The binder covered a largely helical surface of a DUF2018 domain-containing protein from Helicobacter, where a hydrophobic patch lay between acidic side chains and a loop bearing aromatic residues.

Target sequence: MDEDFSIEELAQQLVDTLSAALFFAGVKKHKIPQALEAYEKLLDDESFEQNEFYGLDEIIQAIKLLRQRHKEFFV

Starting design, an 80-residue minibinder: SKRERFERTARKVYEALAGKSPELAAMFAQLVERERAAGRASPDPDLFFIGAKFFARYVKEQVKRGRLESLERLFSRLLQ

Structure prediction before any mutation:
Amino acid sequence: MDEDFSIEELAQQLVDTLSAALFFAGVKKHKIPQALEAYEKLLDDESFEQNEFYGLDEIIQAIKLLRQRHKEFFV
Amino acid sequence: SKRERFERTARKVYEALAGKSPELAAMFAQLVERERAAGRASPDPDLFFIGAKFFARYVKEQVKRGRLESLERLFSRLLQ
Repeated sequence: MDEDFSIEELAQQLVDTLSAALFFAGVKKHKIPQALEAYEKLLDDESFEQNEFYGLDEIIQAIKLLRQRHKEFFV
Repeated sequence: SKRERFERTARKVYEALAGKSPELAAMFAQLVERERAAGRASPDPDLFFIGAKFFARYVKEQVKRGRLESLERLFSRLLQ
């Protein structure tokens, strides 16, 4: 775990992993920065702020909602 | 701002942890301070704080699932 791994690197890896997931979900490569920002703002929406879990199902729902609200980001 | 949204999330997570374990809350606060410093030094602070917020939400989920021992091990590793 001390294999060049820190909280700083973890934060970067989380962003990279989500970026790849968005890419394979259909987000245009040059729109990934905008999609990341929109996704992050979406997580503060009241529909995701409740006492709901933030696991796989919730991530999938967030990406579906992102597509609905931001069709211009997707192929 | 992305930093402000991170800070709000981090505060909510800190409060959730403090209700379960003041020790874990203190460890989390130390990690948040490291993330603040790293974000200020980052070549892309906005992107960094998006990732930092994702970590905070992961921690919140683990608290809701009662995985406090796993969080203690994780925080200890990250703080070493």

Binder helix 3 ran across the target's hydrophobic I7, L10, A11, L14, V15 and L18, and also reached its acidic E40 and D44 and its loop from N51 to Y54. Helix 1 faced target E37, E40 and K41, while helices 2 and 4 closed around target I7. All structures and binding outcomes described here were computed, not measured.

## Variant 1: K2E and R5E

Two mutations reversed charges on binder helix 1, where K2 formed a salt bridge with target E37 and R5 formed one with target E40. Predicted affinity decreased relative to the starting design. The model could not place the variant reliably, probably because the new glutamates repelled the acidic surface, though their separate effects were not resolved.

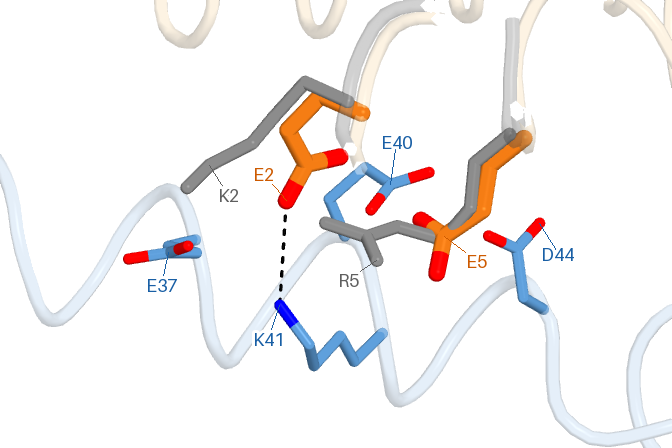
Binder mutations K2E and R5E, with old side chains in gray, new ones in orange, and target E37, E40, K41 and D44 in blue. Here and below, any dashes link polar atoms that lie close in one sampled model; a bond that most other predictions lack is treated as absent in the text.

## Variant 2: K12I

Isoleucine replaced binder K12, a helix 1 residue with no consistent target contact in the starting design. The mutation was predicted to be deleterious. No dependable binding arrangement emerged, and the starting contacts did not explain the loss.

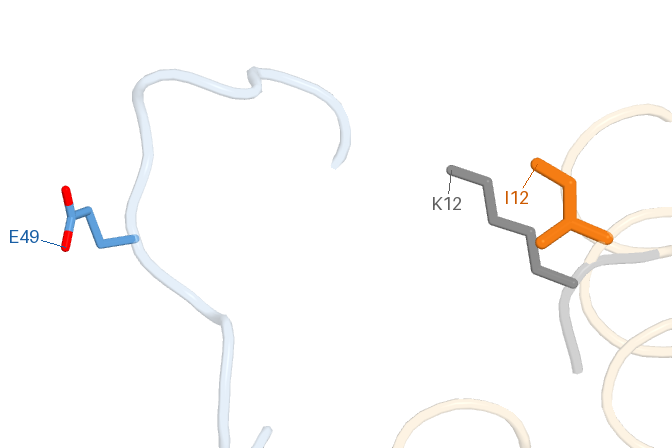
Binder mutation K12I, shown with target E49.

## Variant 3: L78V

On binder helix 4, L78 rested against target F5, I7 and L10. Shortening it to valine was expected to reduce affinity. The modelled complex became uncertain. Valine may have been too short to reach this hydrophobic cluster, and its beta branching also suits a helix less well.

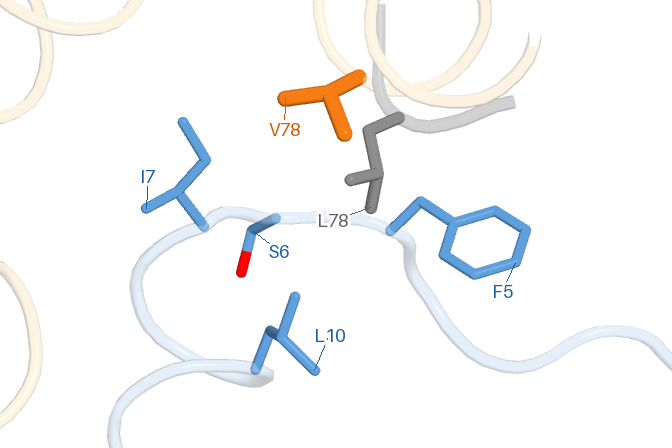
Binder mutation L78V, with target F5, S6, I7 and L10.

## Variant 4: E61S

Serine replaced E61 on binder helix 3, which lay against target F53 and Y54 and hydrogen-bonded to the latter's backbone. Predicted affinity increased greatly, and this variant became the running best.

S61 kept those contacts. Elsewhere, binder R8 and R34 gained salt bridges with target D44 and E8, respectively, binder R57 shifted its packing from target L43 to Y54, and binder K64 let go of target N51. A small, neutral side chain probably fitted the loop without bringing extra negative charge to an acidic target.

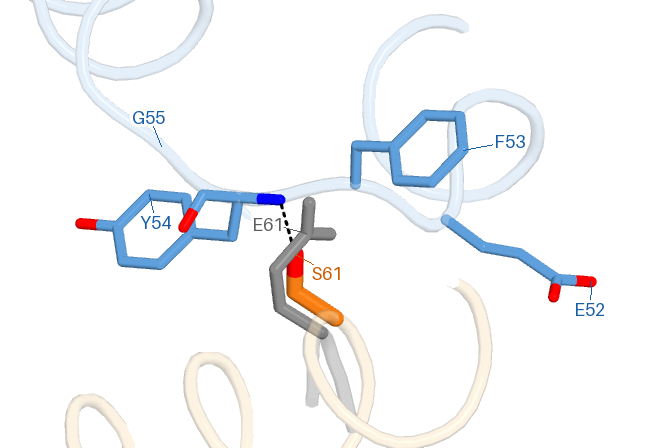
Binder mutation E61S, with target E52, F53, Y54 and G55.

## Variant 5: K53E

Binder K53, on helix 3, formed salt bridges with target E40 and D44, and also packed against E40 and hydrogen-bonded to its backbone. Changing it to glutamate brought a large predicted loss against the running best. The binder had no well-defined placement, as might be expected when a carboxylate is set between acidic neighbours.

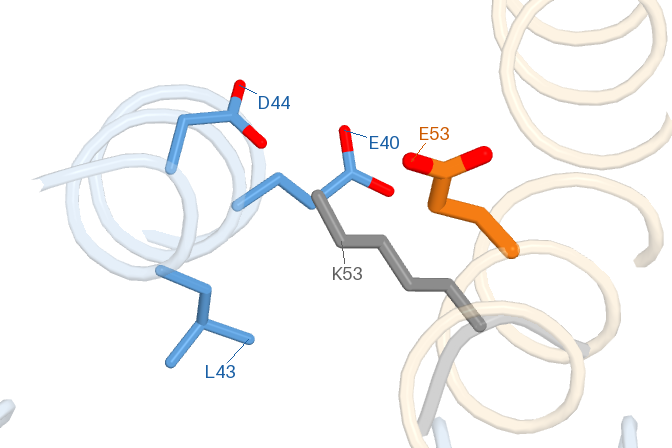
Binder mutation K53E, with target E40, L43 and D44.

## Variant 6: R8K

Lysine took the place of binder R8, which paired with target D44 from helix 1. The mutation was predicted to be neutral and was not carried forward. K8 made no persistent target contact, suggesting that this salt bridge contributed little.

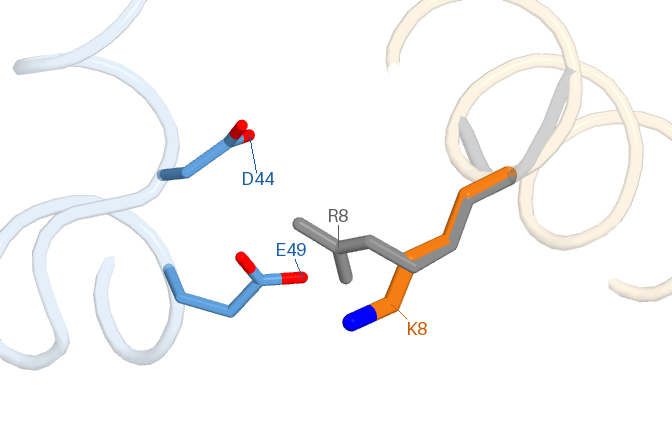
Binder mutation R8K, with target D44 and E49.

## Variant 7: R5E

Binder R5, which leaned on target E40 and K41 and formed a salt bridge with E40, became glutamate, this time alone. The change was predicted to destabilize the complex.

E5 sat near the like charges of target E40 and D44. Binder K2 and R57 picked up salt bridges to those residues, but binder R8 and R34 lost theirs, and K53 lost its backbone hydrogen bond. Repulsion apparently cost more than the rearrangement recovered.

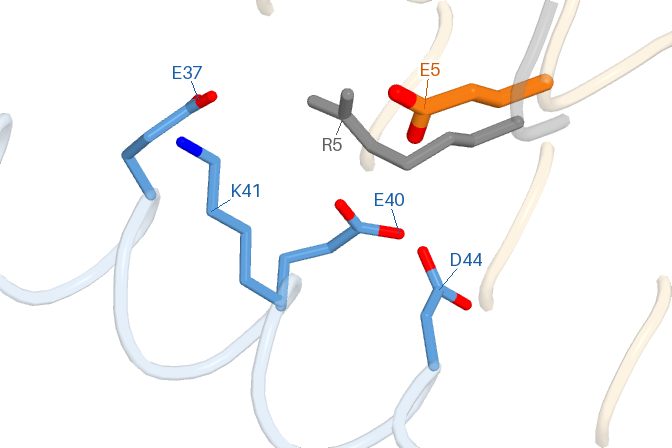
Binder mutation R5E, with target E37, E40, K41 and D44.

## Variant 8: G51Y

Tyrosine replaced binder G51, a helix 3 residue that only grazed target A11, L14 and V15. Predicted affinity decreased sharply, and the model found no convincing way to seat the binder. Glycine probably allowed the helices to approach closely, leaving no room for an aromatic ring.

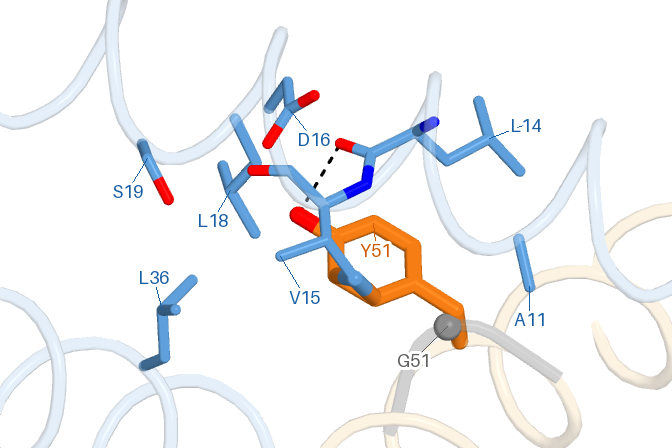
Binder mutation G51Y, with target residues including A11, L14, V15 and L18.

## Variant 9: K53I

This variant put isoleucine in place of binder K53, the partner of target E40 and D44. It was predicted to be strongly deleterious. No reliable complex was obtained. Since removing the charge was damaging even without reversing it, the lysine's polar interactions probably mattered in their own right.

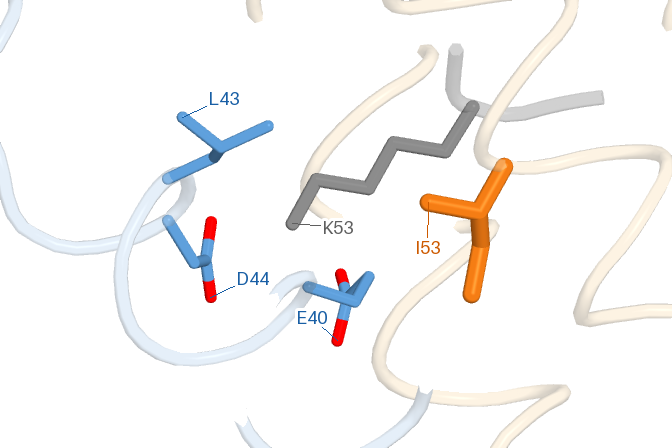
Binder mutation K53I, with target E40, L43 and D44.

## Variant 10: F54L

Binder F54, in the middle of helix 3, pressed against target L14, L18, Y39, E40 and L43. Replacing it with leucine was expected to enhance affinity greatly, and F54L joined E61S in the running best.

L54 packed against only target L14 and L18, and the salt bridges from binder R8 and R34 disappeared. The contacts alone did not account for the gain, but a smaller hydrophobic side chain may have fitted between the target helices with less strain.

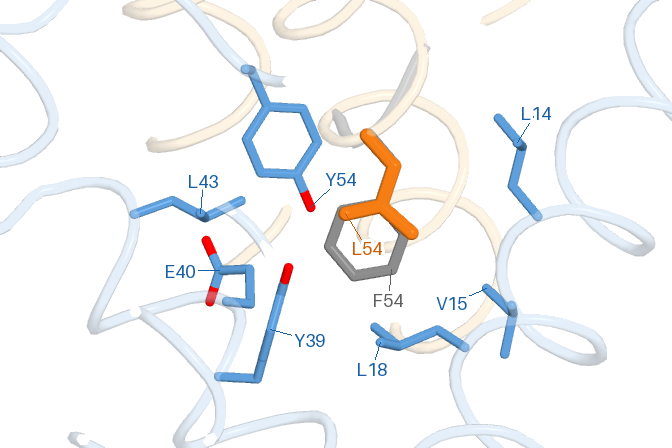
Binder mutation F54L, with target residues including L14, L18, Y39 and L43.

## Variant 11: E35L and D46A

Two acidic binder residues were replaced: E35, which touched target I7 from helix 2, by leucine, and D46, on helix 3 without a regular target partner, by alanine. The pair gave a predicted gain, and both were carried into the running best.

L35 stayed against target I7, while A46 remained out of contact. Binder L31 gained packing against target I7, binder R34 paired with target E8, and binder R57 hydrogen-bonded to the backbone of target N51, although binder K64 and L78 lost some packing. Leucine probably suited its hydrophobic neighbour better, and shedding negative charge may have helped, but neither mutation could be credited alone.

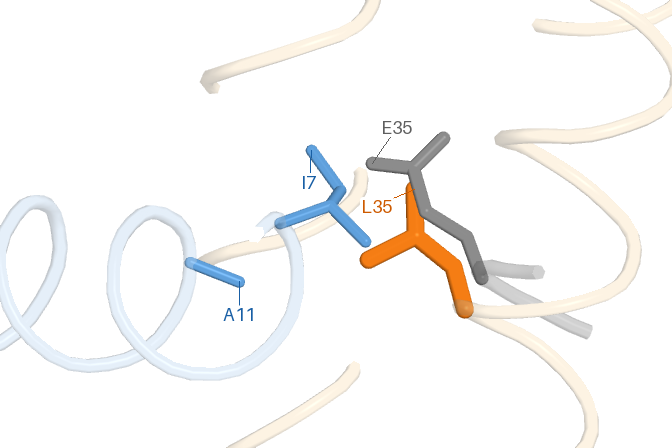
Binder mutation E35L, with target I7 and A11.

## Variant 12: R5K

Lysine replaced binder R5, which in the running best bridged target E37 and E40 while lying against the like-charged target K41. Predicted affinity decreased.

K5 paired with target E40 and D44 instead. Further away, binder L54 lost contact with target L18, and binder R57 and K60 lost hydrogen bonds to the backbones of target N51 and E49. Charge alone seemed insufficient, and arginine's longer reach and broad guanidinium group may have positioned the binder better.

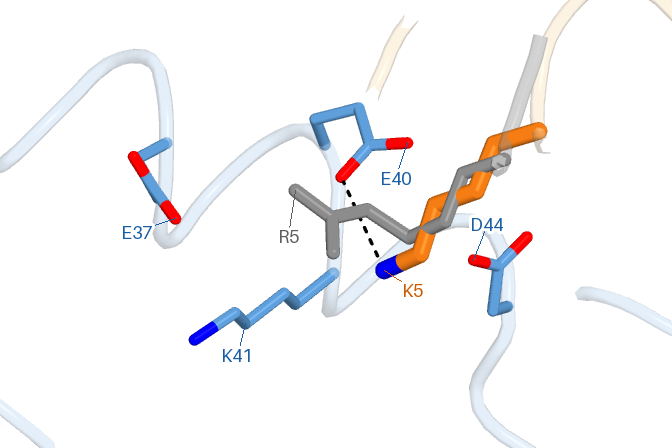
Binder mutation R5K, with target E37, E40, K41 and D44.

## Variant 13: F48M and K53A

On binder helix 3, methionine replaced F48, which covered target E8 and A11, and alanine replaced K53, which engaged target E40 and D44. Together they were predicted to destabilize the complex severely.

M48 merely brushed its former partners. A53 still touched target E40 but had neither the salt bridges nor the hydrogen bond, and a new pairing of binder R8 with target D44 did not compensate. Losing the lysine was a likely cause, given the earlier single mutations, though F48M may have contributed.

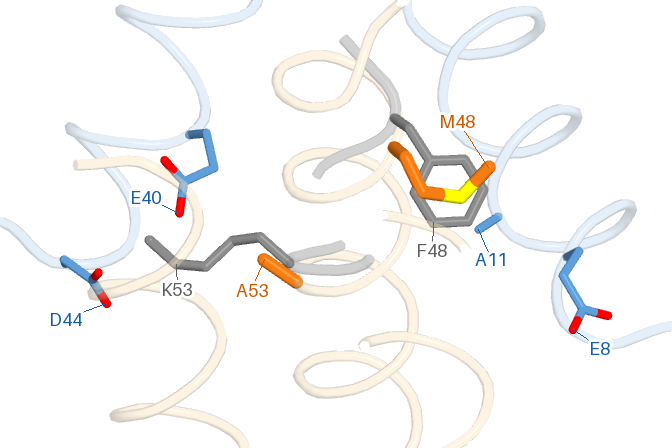
Binder mutations F48M and K53A, with target E8, A11, E40 and D44.

## Variant 14: K53Y and S61E

Binder K53, paired with target E40 and D44, became tyrosine. Binder S61, hydrogen-bonded to the backbones of target E52 and Y54, reverted to glutamate. The result was a large predicted loss.

The binder shifted on the target, with Y53 against target L14 and E61 lacking a stable partner. Binder K12 also lost a salt bridge to target E49. Disturbing both the acidic site and the loop probably removed the hold that kept helix 3 in register.

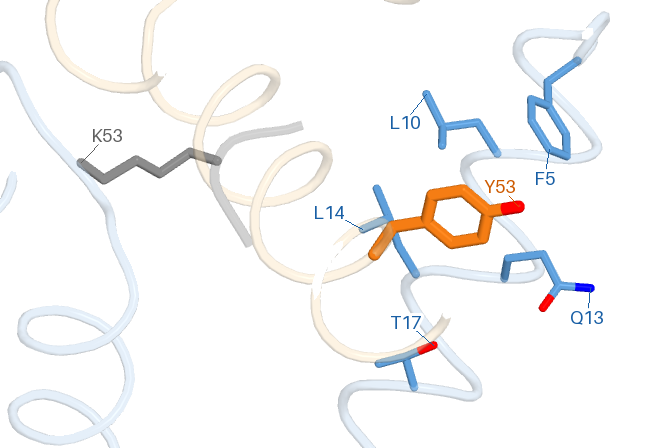
Binder mutation K53Y, with the old binder overlaid on the new pose and target F5, L10, Q13, L14 and T17 drawn.

## Variant 15: R57V and Q80Y

Valine replaced R57 on binder helix 3, which lay against target L43 and Y54 and hydrogen-bonded to the backbones of target F48 and N51. Tyrosine replaced the binder's terminal Q80, which had no lasting target contact. Predicted affinity was essentially unchanged, so the running best stood.

V57 retained only the packing against target Y54, Y80 stayed free of the target, and binder K64 gained contact with target F53. The arginine's hydrogen bonds appeared dispensable, unless other changes offset their loss.

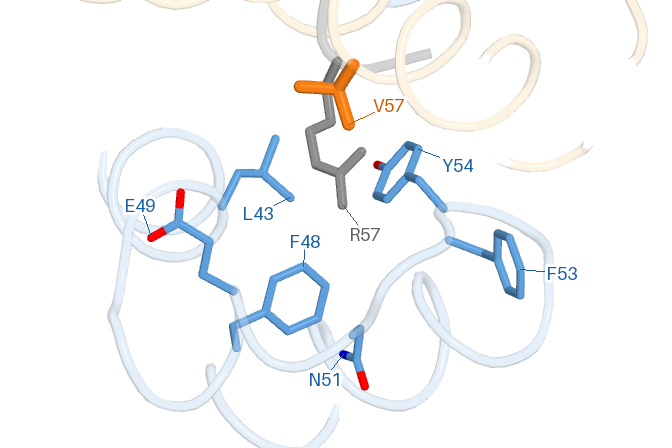
Binder mutation R57V, with target residues including L43, F48, N51 and Y54.

## Variant 16: L31R and L35Q

Binder L31 and L35, both resting on target I7 from helix 2, became arginine and glutamine. The pair was expected to reduce affinity substantially. The binder's position could no longer be modelled with confidence, probably because polar side chains made a poor cover for the isoleucine. Neither mutation was tested separately.

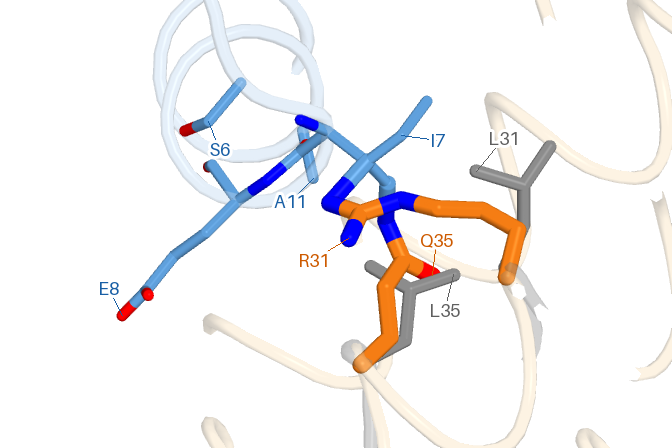
Binder mutations L31R and L35Q, with target S6, I7, E8 and A11.

## Variant 17: R5Y and L54Y

Tyrosines replaced binder R5, the partner of target E37 and E40, and binder L54, which now nestled against target L14, L18 and Y39. Predicted affinity decreased steeply.

Binder Y5 only skimmed target D44. Binder Y54 touched target L14 and the target's own Y54 but not L18 or Y39, and binder R57 turned from the loop toward target L43 and D44. Lost salt bridges and crowding by the larger ring at binder position 54 were both plausible causes.

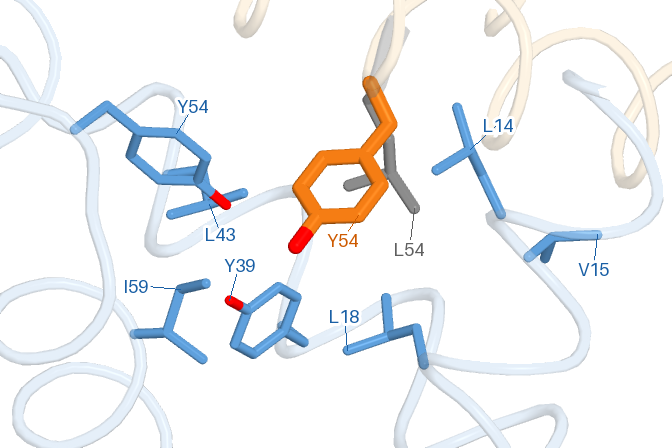
Binder mutation L54Y, with target residues including L14, L18, Y39 and Y54.

## The overall best design

Variant 11, carrying E35L, D46A, F54L and E61S, ranked best overall. It had a confidently modelled interface and a large predicted gain over the starting design.

Final sequence: SKRERFERTARKVYEALAGKSPELAAMFAQLVERLRAAGRASPDPALFFIGAKLFARYVKSQVKRGRLESLERLFSRLLQ

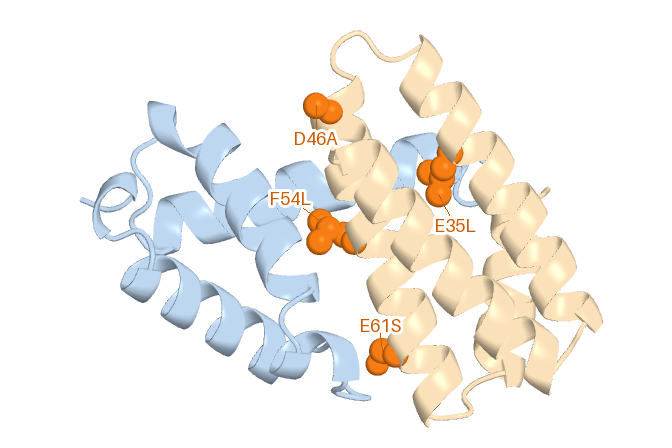
The final complex, with the target in pale blue, the binder in pale orange and side chains that differ from the start as orange spheres.

## What the predictions favored

The predictions favored positive charge opposite the target's acidic helix, especially lysine at binder position 53 for target E40 and D44, and arginine at binder position 5 for target E37 and E40. Every variant that altered either gave a predicted loss, even the conservative R5K. Binder R8 and R57 appeared more tolerant.

On the hydrophobic patch, fit seemed to matter more than bulk. The preferred binder residues were glycine at 51, leucine rather than an aromatic at 54, and leucines at 31, 35 and 78 around target I7, although the evidence for 31 and 35 came from paired mutations. Against the backbone of the target loop, a small, neutral serine at binder position 61 was strongly preferred to glutamate.

The changes to avoid, by these predictions, were acidic residues at binder positions 5, 53 and 61, loss of the lysine at 53, large rings at 51 and 54, and shorter or polar replacements for the leucines covering target I7.